Engineer: The target is a Knr4/Smi1-like domain-containing protein from Pseudomonadota, possibly a single domain of it: MEAAEAELGRTLPKSFVAWLLLNNGRSLGALVVFPVFDARNPRKTWDSIVRHVNEDWRAWRDTLAEAPVDLSGLLPFAEFGTGDYYCFDYRRLGVTGEPVVVRWSHETGETVHVAEDFAAFLAIRDRVAG

The starting design is an 84-residue minibinder: MSEEEEEKELEKFMRAIMDPNISLEDLEKILRRLLRFLRKQKRQGLKNKKLYRKALRLFLMAKNKFRKYAPDEFFDFFAELFNQ

Predicted complex (target, then binder):
């Protein structure tokens, strides 16, 4: 966790860290949740948050370099194969003091509010009638 | 290669990626071709951003399909792919 936070220049939300301690490298159905790289399990953690920030998400952002969109508070943590990303938005903190979750559009660079924090995001994703 | 020919090639890749019976070998070839294409477009200044974004979507789709098809090979292939 500490190495990734140092590279990112920000702390990860506590609820997300708690989830990663049990689930690092796991997906949620079609949703690919980015792990923190762990050299003890490189096969499951290579495609990390840091890699996405520096590579895949950076490539999308490069197509939008001229758009007047403020991306300064966003940290992508998941994607679902369309080019759009779920991001923590550190410009807005929920009731728990953690950043809210937004969906970032690869087409426009704009965001749509999704949840008050990561824990609320998981509750939405897990609300499937059994 | 003209923009028209490049669009046709990307459409071929899309059909192949969408094929549920695509071989891992063919998926690997498509991923290598897409990465070369993306790097070429960036070196040339991203003059056709729509085409670049289409190729990015296809690369992501193929990457996710590879992860599902061959999770044990994912690290070795992608680490090698990006290391060249």

How does it sit?

Analyst: All structures and binding effects here are predicted by computation, not measured experimentally. Binder helix 3 lies against target A59, W60, T63 and G81, and its K63 and R67 form salt bridges with target D47. On helix 4, binder F74, F75, F78 and F82 gather around target W46, while binder D76 pairs with target R43.

Engineer: Tell me if the binder mutation N64Y compromises binding.

Analyst: It doesn't; predicted binding strengthens. On helix 3, asparagine hydrogen-bonds to target E79. Tyrosine instead bonds to the target's A30 backbone and rests against its V32, F80 and G81, probably burying more surface. Binder K68 also gains a hydrogen bond to the target's G29 backbone. This mutant becomes the parent sequence.

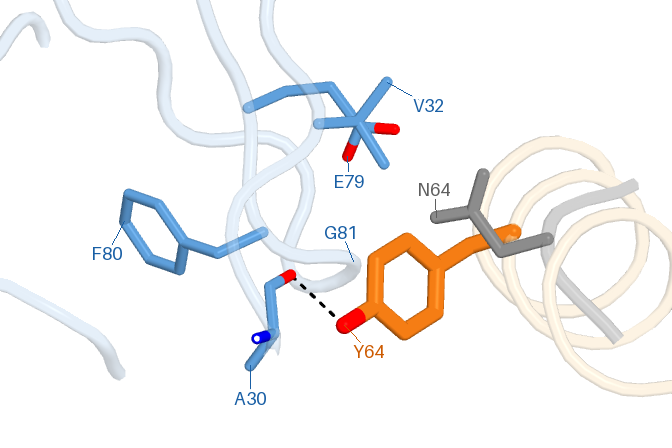
N64Y beside target A30, V32, E79, F80 and G81, with the old side chain gray, the new one orange and target residues blue. The close-ups each come from a single predicted structure, whose polar contacts are dashed; the description keeps to bonds found in a majority of the models.

Engineer: Is the effect of A79V on affinity positive, negative, or null?

Analyst: Positive, as modelled. Alanine on helix 4 only grazes target W46, whereas the larger valine settles against it. That added nonpolar contact may outweigh losses elsewhere, including binder K42's salt bridge to target D62. A79V joins the parent sequence.

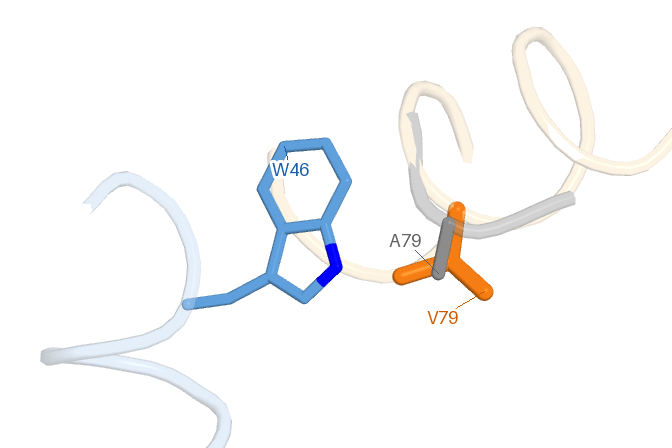
A79V beside target W46.

Engineer: Is F75Q predicted to strengthen or weaken binding?

Analyst: Predicted to weaken it. Phenylalanine spans target P42, R43 and W46, while polar glutamine keeps only the tryptophan contact, suggesting that this patch prefers a broad ring.

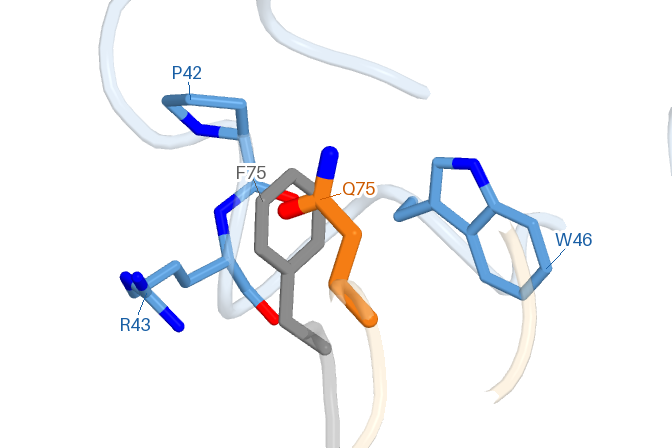
F75Q beside target P42, R43 and W46.

Engineer: Tell me if F75D compromises binding.

Analyst: Yes, predicted binding suffers. Aspartate touches target R43 and hydrogen-bonds to target W46, but loses target P42. The new bond probably cannot repay replacing a ring with a charge that prefers water. The parent sequence keeps F75.

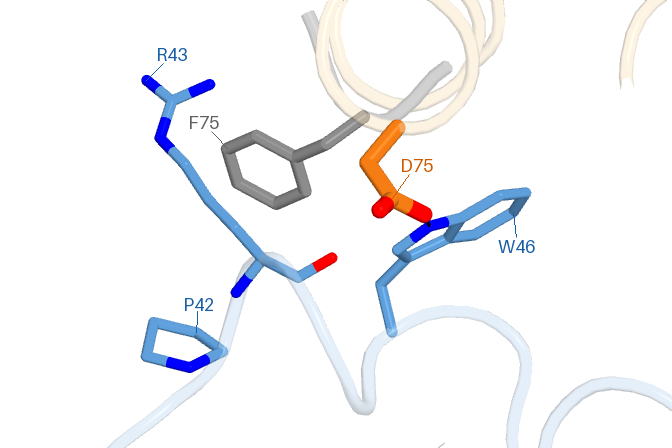
F75D beside target P42, R43 and W46.

Engineer: Is the effect of Y52R/K63R/K68R/F75M positive, negative, or null?

Analyst: Strongly negative in the prediction. Binder R52 largely loses the tyrosine's contact with target T63. Binder R63 keeps the bridge to target D56 but trades the target's D47 for its E79 and H52. Binder R68 keeps its backbone bond and adds target A30, and binder M75 touches the same residues as phenylalanine. No single mutation can be blamed, and none is kept.

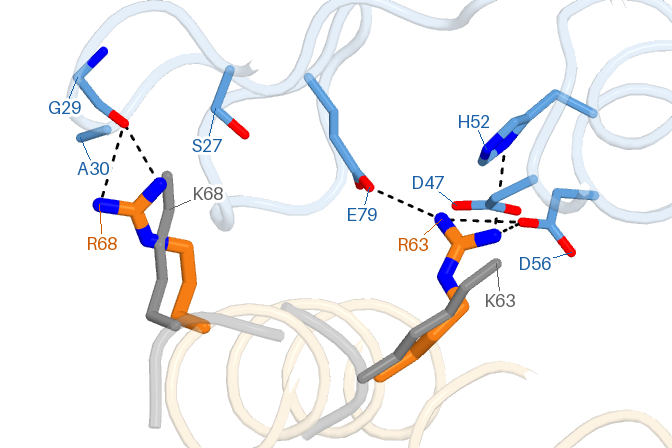
K63R and K68R beside target S27, G29, A30, D47, H52, D56 and E79.

Engineer: Does L46A strengthen or weaken binding?

Analyst: Neither; predicted binding stays about the same. This loop leucine only brushes target T63 in the parent sequence, so little seems lost when alanine makes no lasting contact. Leucine stays.

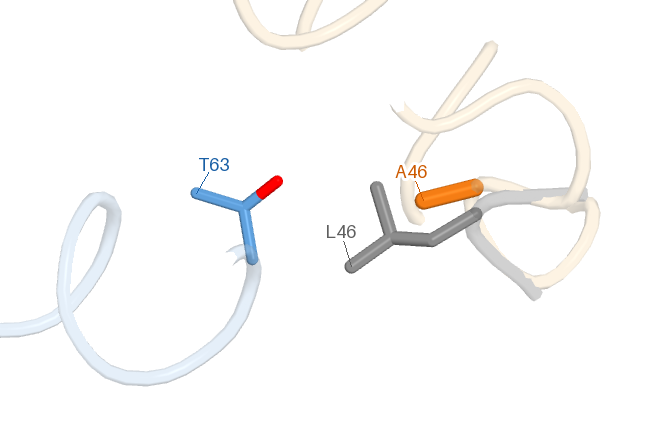
L46A beside target T63.

Engineer: Tell me if M18E/R39K/Y52F/F75Y compromises binding.

Analyst: It doesn't; computed binding improves. Binder positions 18 and 39, on helices 1 and 2, make no stable target contact before or after. Binder F52 keeps target T63 and adds target A59, while binder Y75 preserves the ring's contacts with target P42, R43 and W46. The credit cannot be divided, and all four enter the parent sequence.

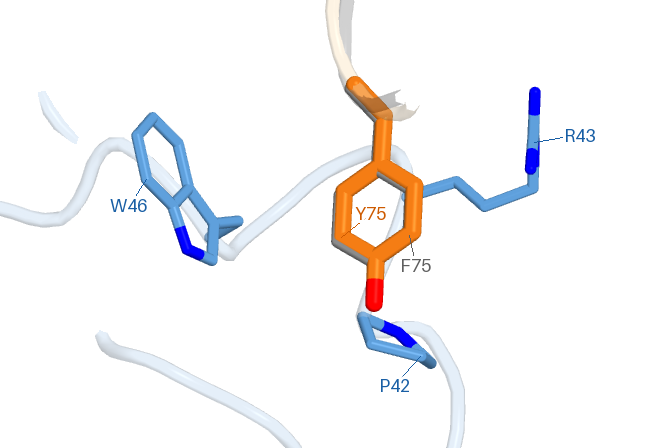
F75Y beside target P42, R43 and W46.

Engineer: Is the effect of Y64R positive, negative, or null?

Analyst: Negative, with a large predicted loss. Arginine retains the bond to the target's A30 backbone and forms a salt bridge with its E79, but leaves its V32 and F80. Charge pairing apparently cannot replace a ring on those nonpolar residues.

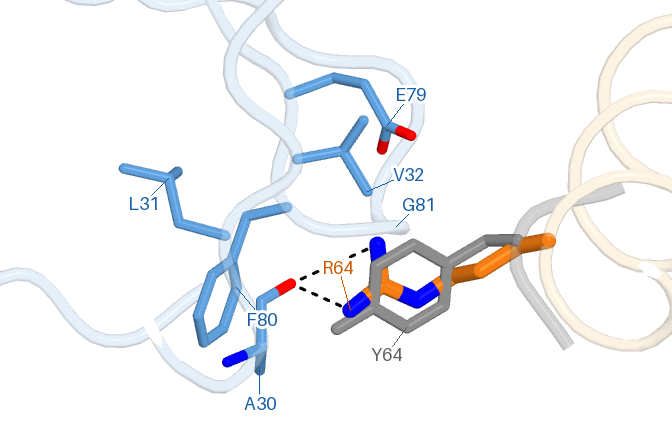
Y64R beside target A30, L31, V32, E79, F80 and G81.

Engineer: Is F78D predicted to strengthen or weaken binding?

Analyst: Predicted to weaken it. Aspartate still touches target W46 and gains a salt bridge with target R51, but sits near the negative target D47. Repulsion and the missing ring plausibly outweigh the gain.

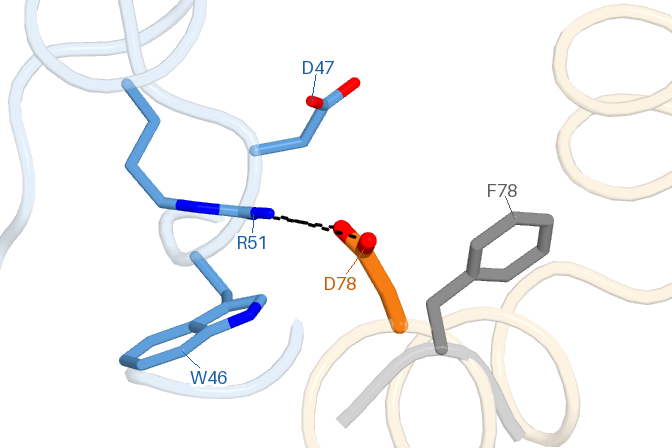
F78D beside target W46, D47 and R51.

Engineer: Tell me if R67P compromises binding.

Analyst: Yes, severely, according to the prediction. Arginine lies against target V32 and pairs with target D47. The mutant cannot be placed reliably on the target, so its contacts are unknown. Proline lacks a backbone amide hydrogen and may disrupt helix 3.

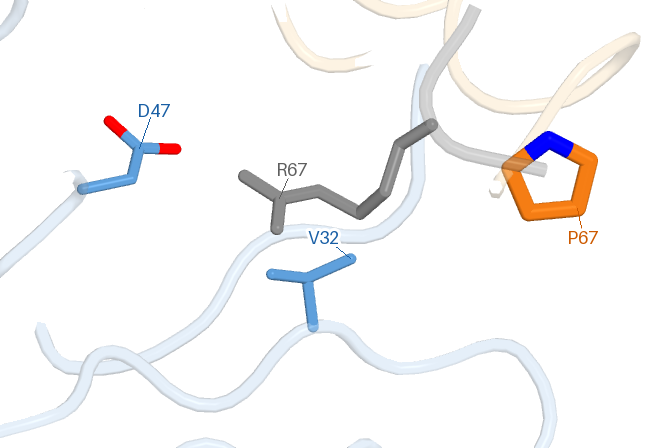
R67P overlaid on the parent sequence's pose, beside target V32 and D47.

Engineer: Is the effect of F74G positive, negative, or null?

Analyst: Sharply negative, as computed. Phenylalanine presses against target W46 and D47, while glycine hardly reaches the tryptophan. Binder V79 and F82 lose that tryptophan too, suggesting that the missing ring or a more flexible backbone unsettles helix 4.

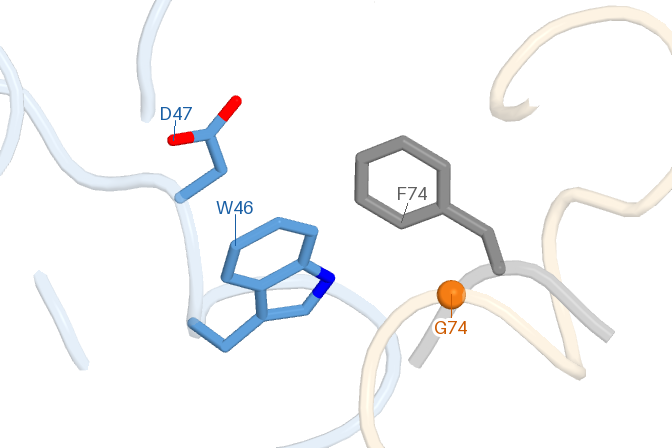
F74G beside target W46 and D47.

Engineer: Does D76E strengthen or weaken binding?

Analyst: Neither; expected binding is essentially unchanged. Both acids form the salt bridge with target R43, which seems to tolerate the extra length. The parent sequence keeps D76.

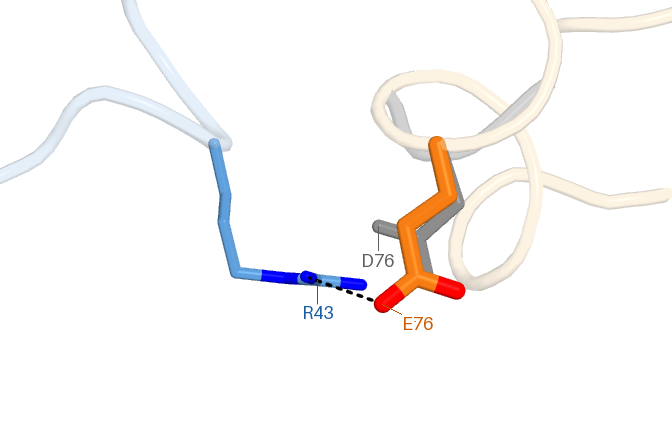
D76E beside target R43.

Engineer: Tell me if R67V compromises binding.

Analyst: Yes, modelled binding weakens, though less than with proline. Short, uncharged valine loses the bridge to target D47 and scarcely meets target V32, so arginine's reach and charge probably both help.

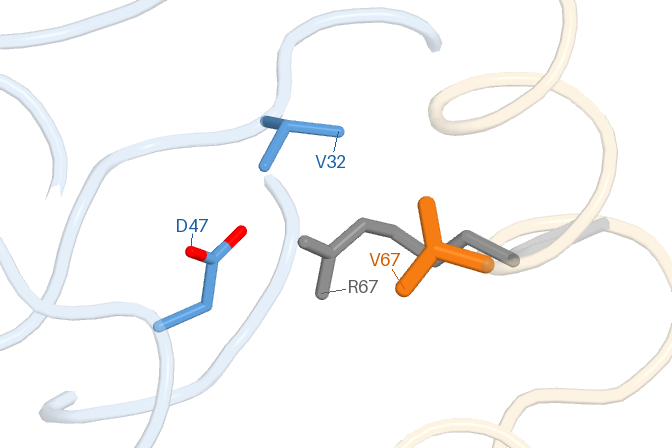
R67V beside target V32 and D47.

Engineer: Is the effect of Y75K positive, negative, or null?

Analyst: Negative, by a wide predicted margin. Lysine touches target P42, R43 and W46 just as tyrosine does, so the contacts alone don't explain it. A flexible, positive side chain beside the target's arginine may be a poor substitute for a flat ring.

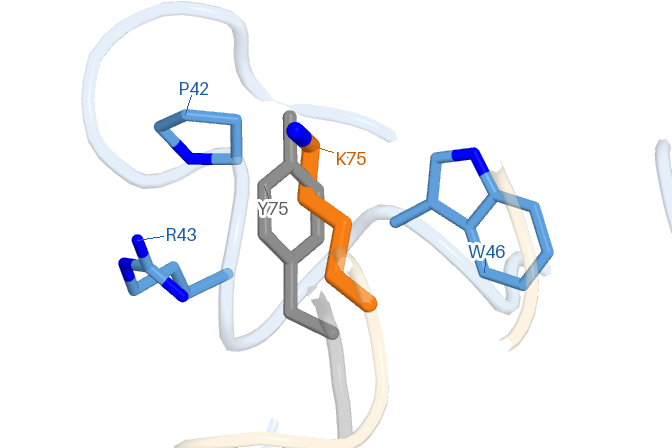
Y75K beside target P42, R43 and W46.

Engineer: Is Y64K predicted to strengthen or weaken binding?

Analyst: Predicted to weaken it greatly. Lysine hydrogen-bonds to the backbone at target A30 and F80 but loses target V32 and G81. As with arginine here, binder K68's bond to target G29 also disappears. Polar bonds again seem unable to replace the ring's fit.

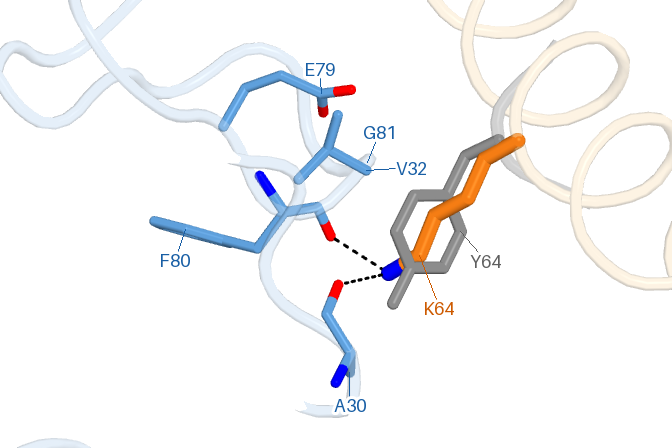
Y64K beside target A30, V32, E79, F80 and G81.

Engineer: Tell me if F74Y compromises binding.

Analyst: Yes, predicted binding drops. Tyrosine gains a hydrogen bond to target D47 but no longer rests on target W46. Its hydroxyl may draw the ring away from the more useful contact.

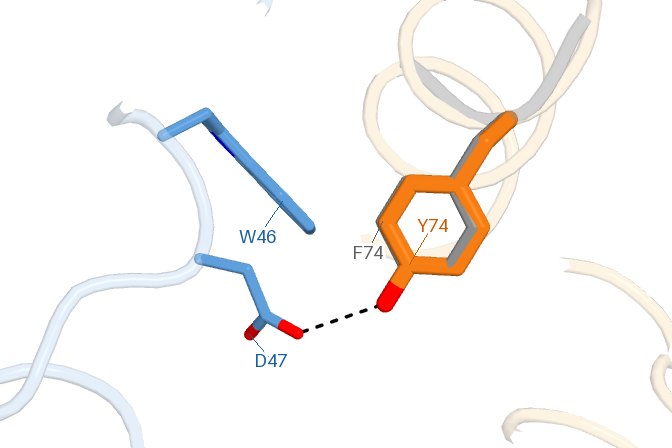
F74Y beside target W46 and D47.

Engineer: Is the effect of L56I positive, negative, or null?

Analyst: Negative, as modelled. Both side chains touch target A59 and W60, so the direct contacts offer no explanation. Binder R53 loses a hydrogen bond to the target's T63 backbone, perhaps because isoleucine's branch near the main chain shifts helix 3. Leucine stays.

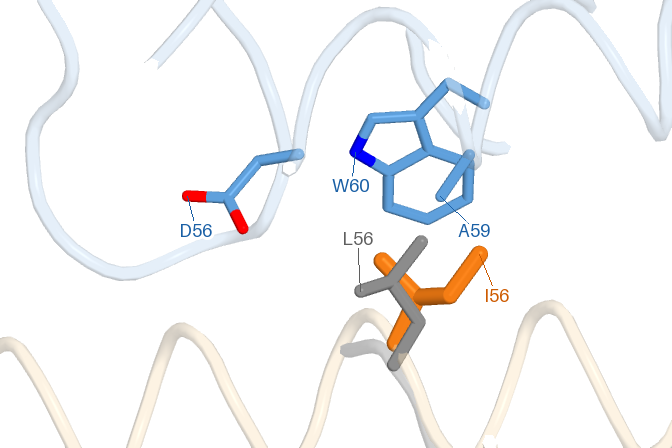
L56I beside target D56, A59 and W60.

Engineer: Which design comes out best overall?

Analyst: The parent sequence carrying M18E/R39K/Y52F/N64Y/F75Y/A79V. It is predicted to bind far better than the starting design, with a confidently modelled interface.

Its sequence is: MSEEEEEKELEKFMRAIEDPNISLEDLEKILRRLLRFLKKQKRQGLKNKKLFRKALRLFLMAKYKFRKYAPDEFYDFFVELFNQ

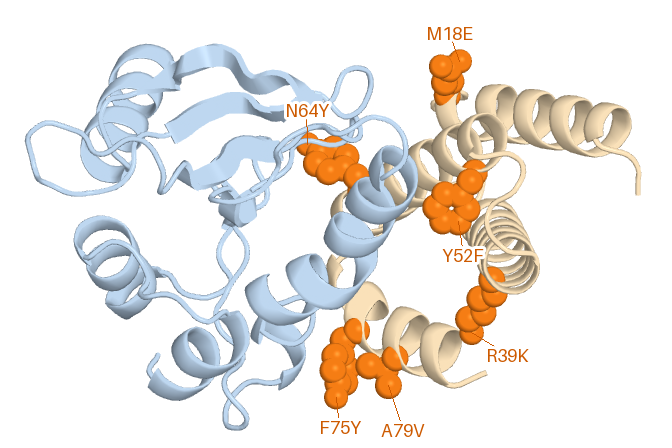
The final complex, with the target pale blue, the binder pale orange and side chains that differ from the start as orange spheres.

Engineer: What does this target want from a binder?

Analyst: The predictions favor two helices that combine close nonpolar packing with salt bridges. On binder helix 4, they favor surrounding target W46 with phenylalanine at 74 and 78, an aromatic ring at 75 and valine at 79. Binder F82 also contacts that tryptophan, and either acid at binder position 76 can pair with target R43.

On binder helix 3, they favor tyrosine at 64 against target V32, F80 and G81, arginine at 67 reaching target D47, and leucine at 56 against target A59 and W60. Binder F52 and K63 also sit in the interface, though their separate contributions are unresolved.

They argue against charged replacements for the binder's rings at 64, 75 and 78, glutamine at 75, proline or valine at 67, and glycine at 74. Even conservative mutations such as F74Y and L56I cost predicted affinity, and a new hydrogen bond or salt bridge does not appear to compensate for lost aromatic packing.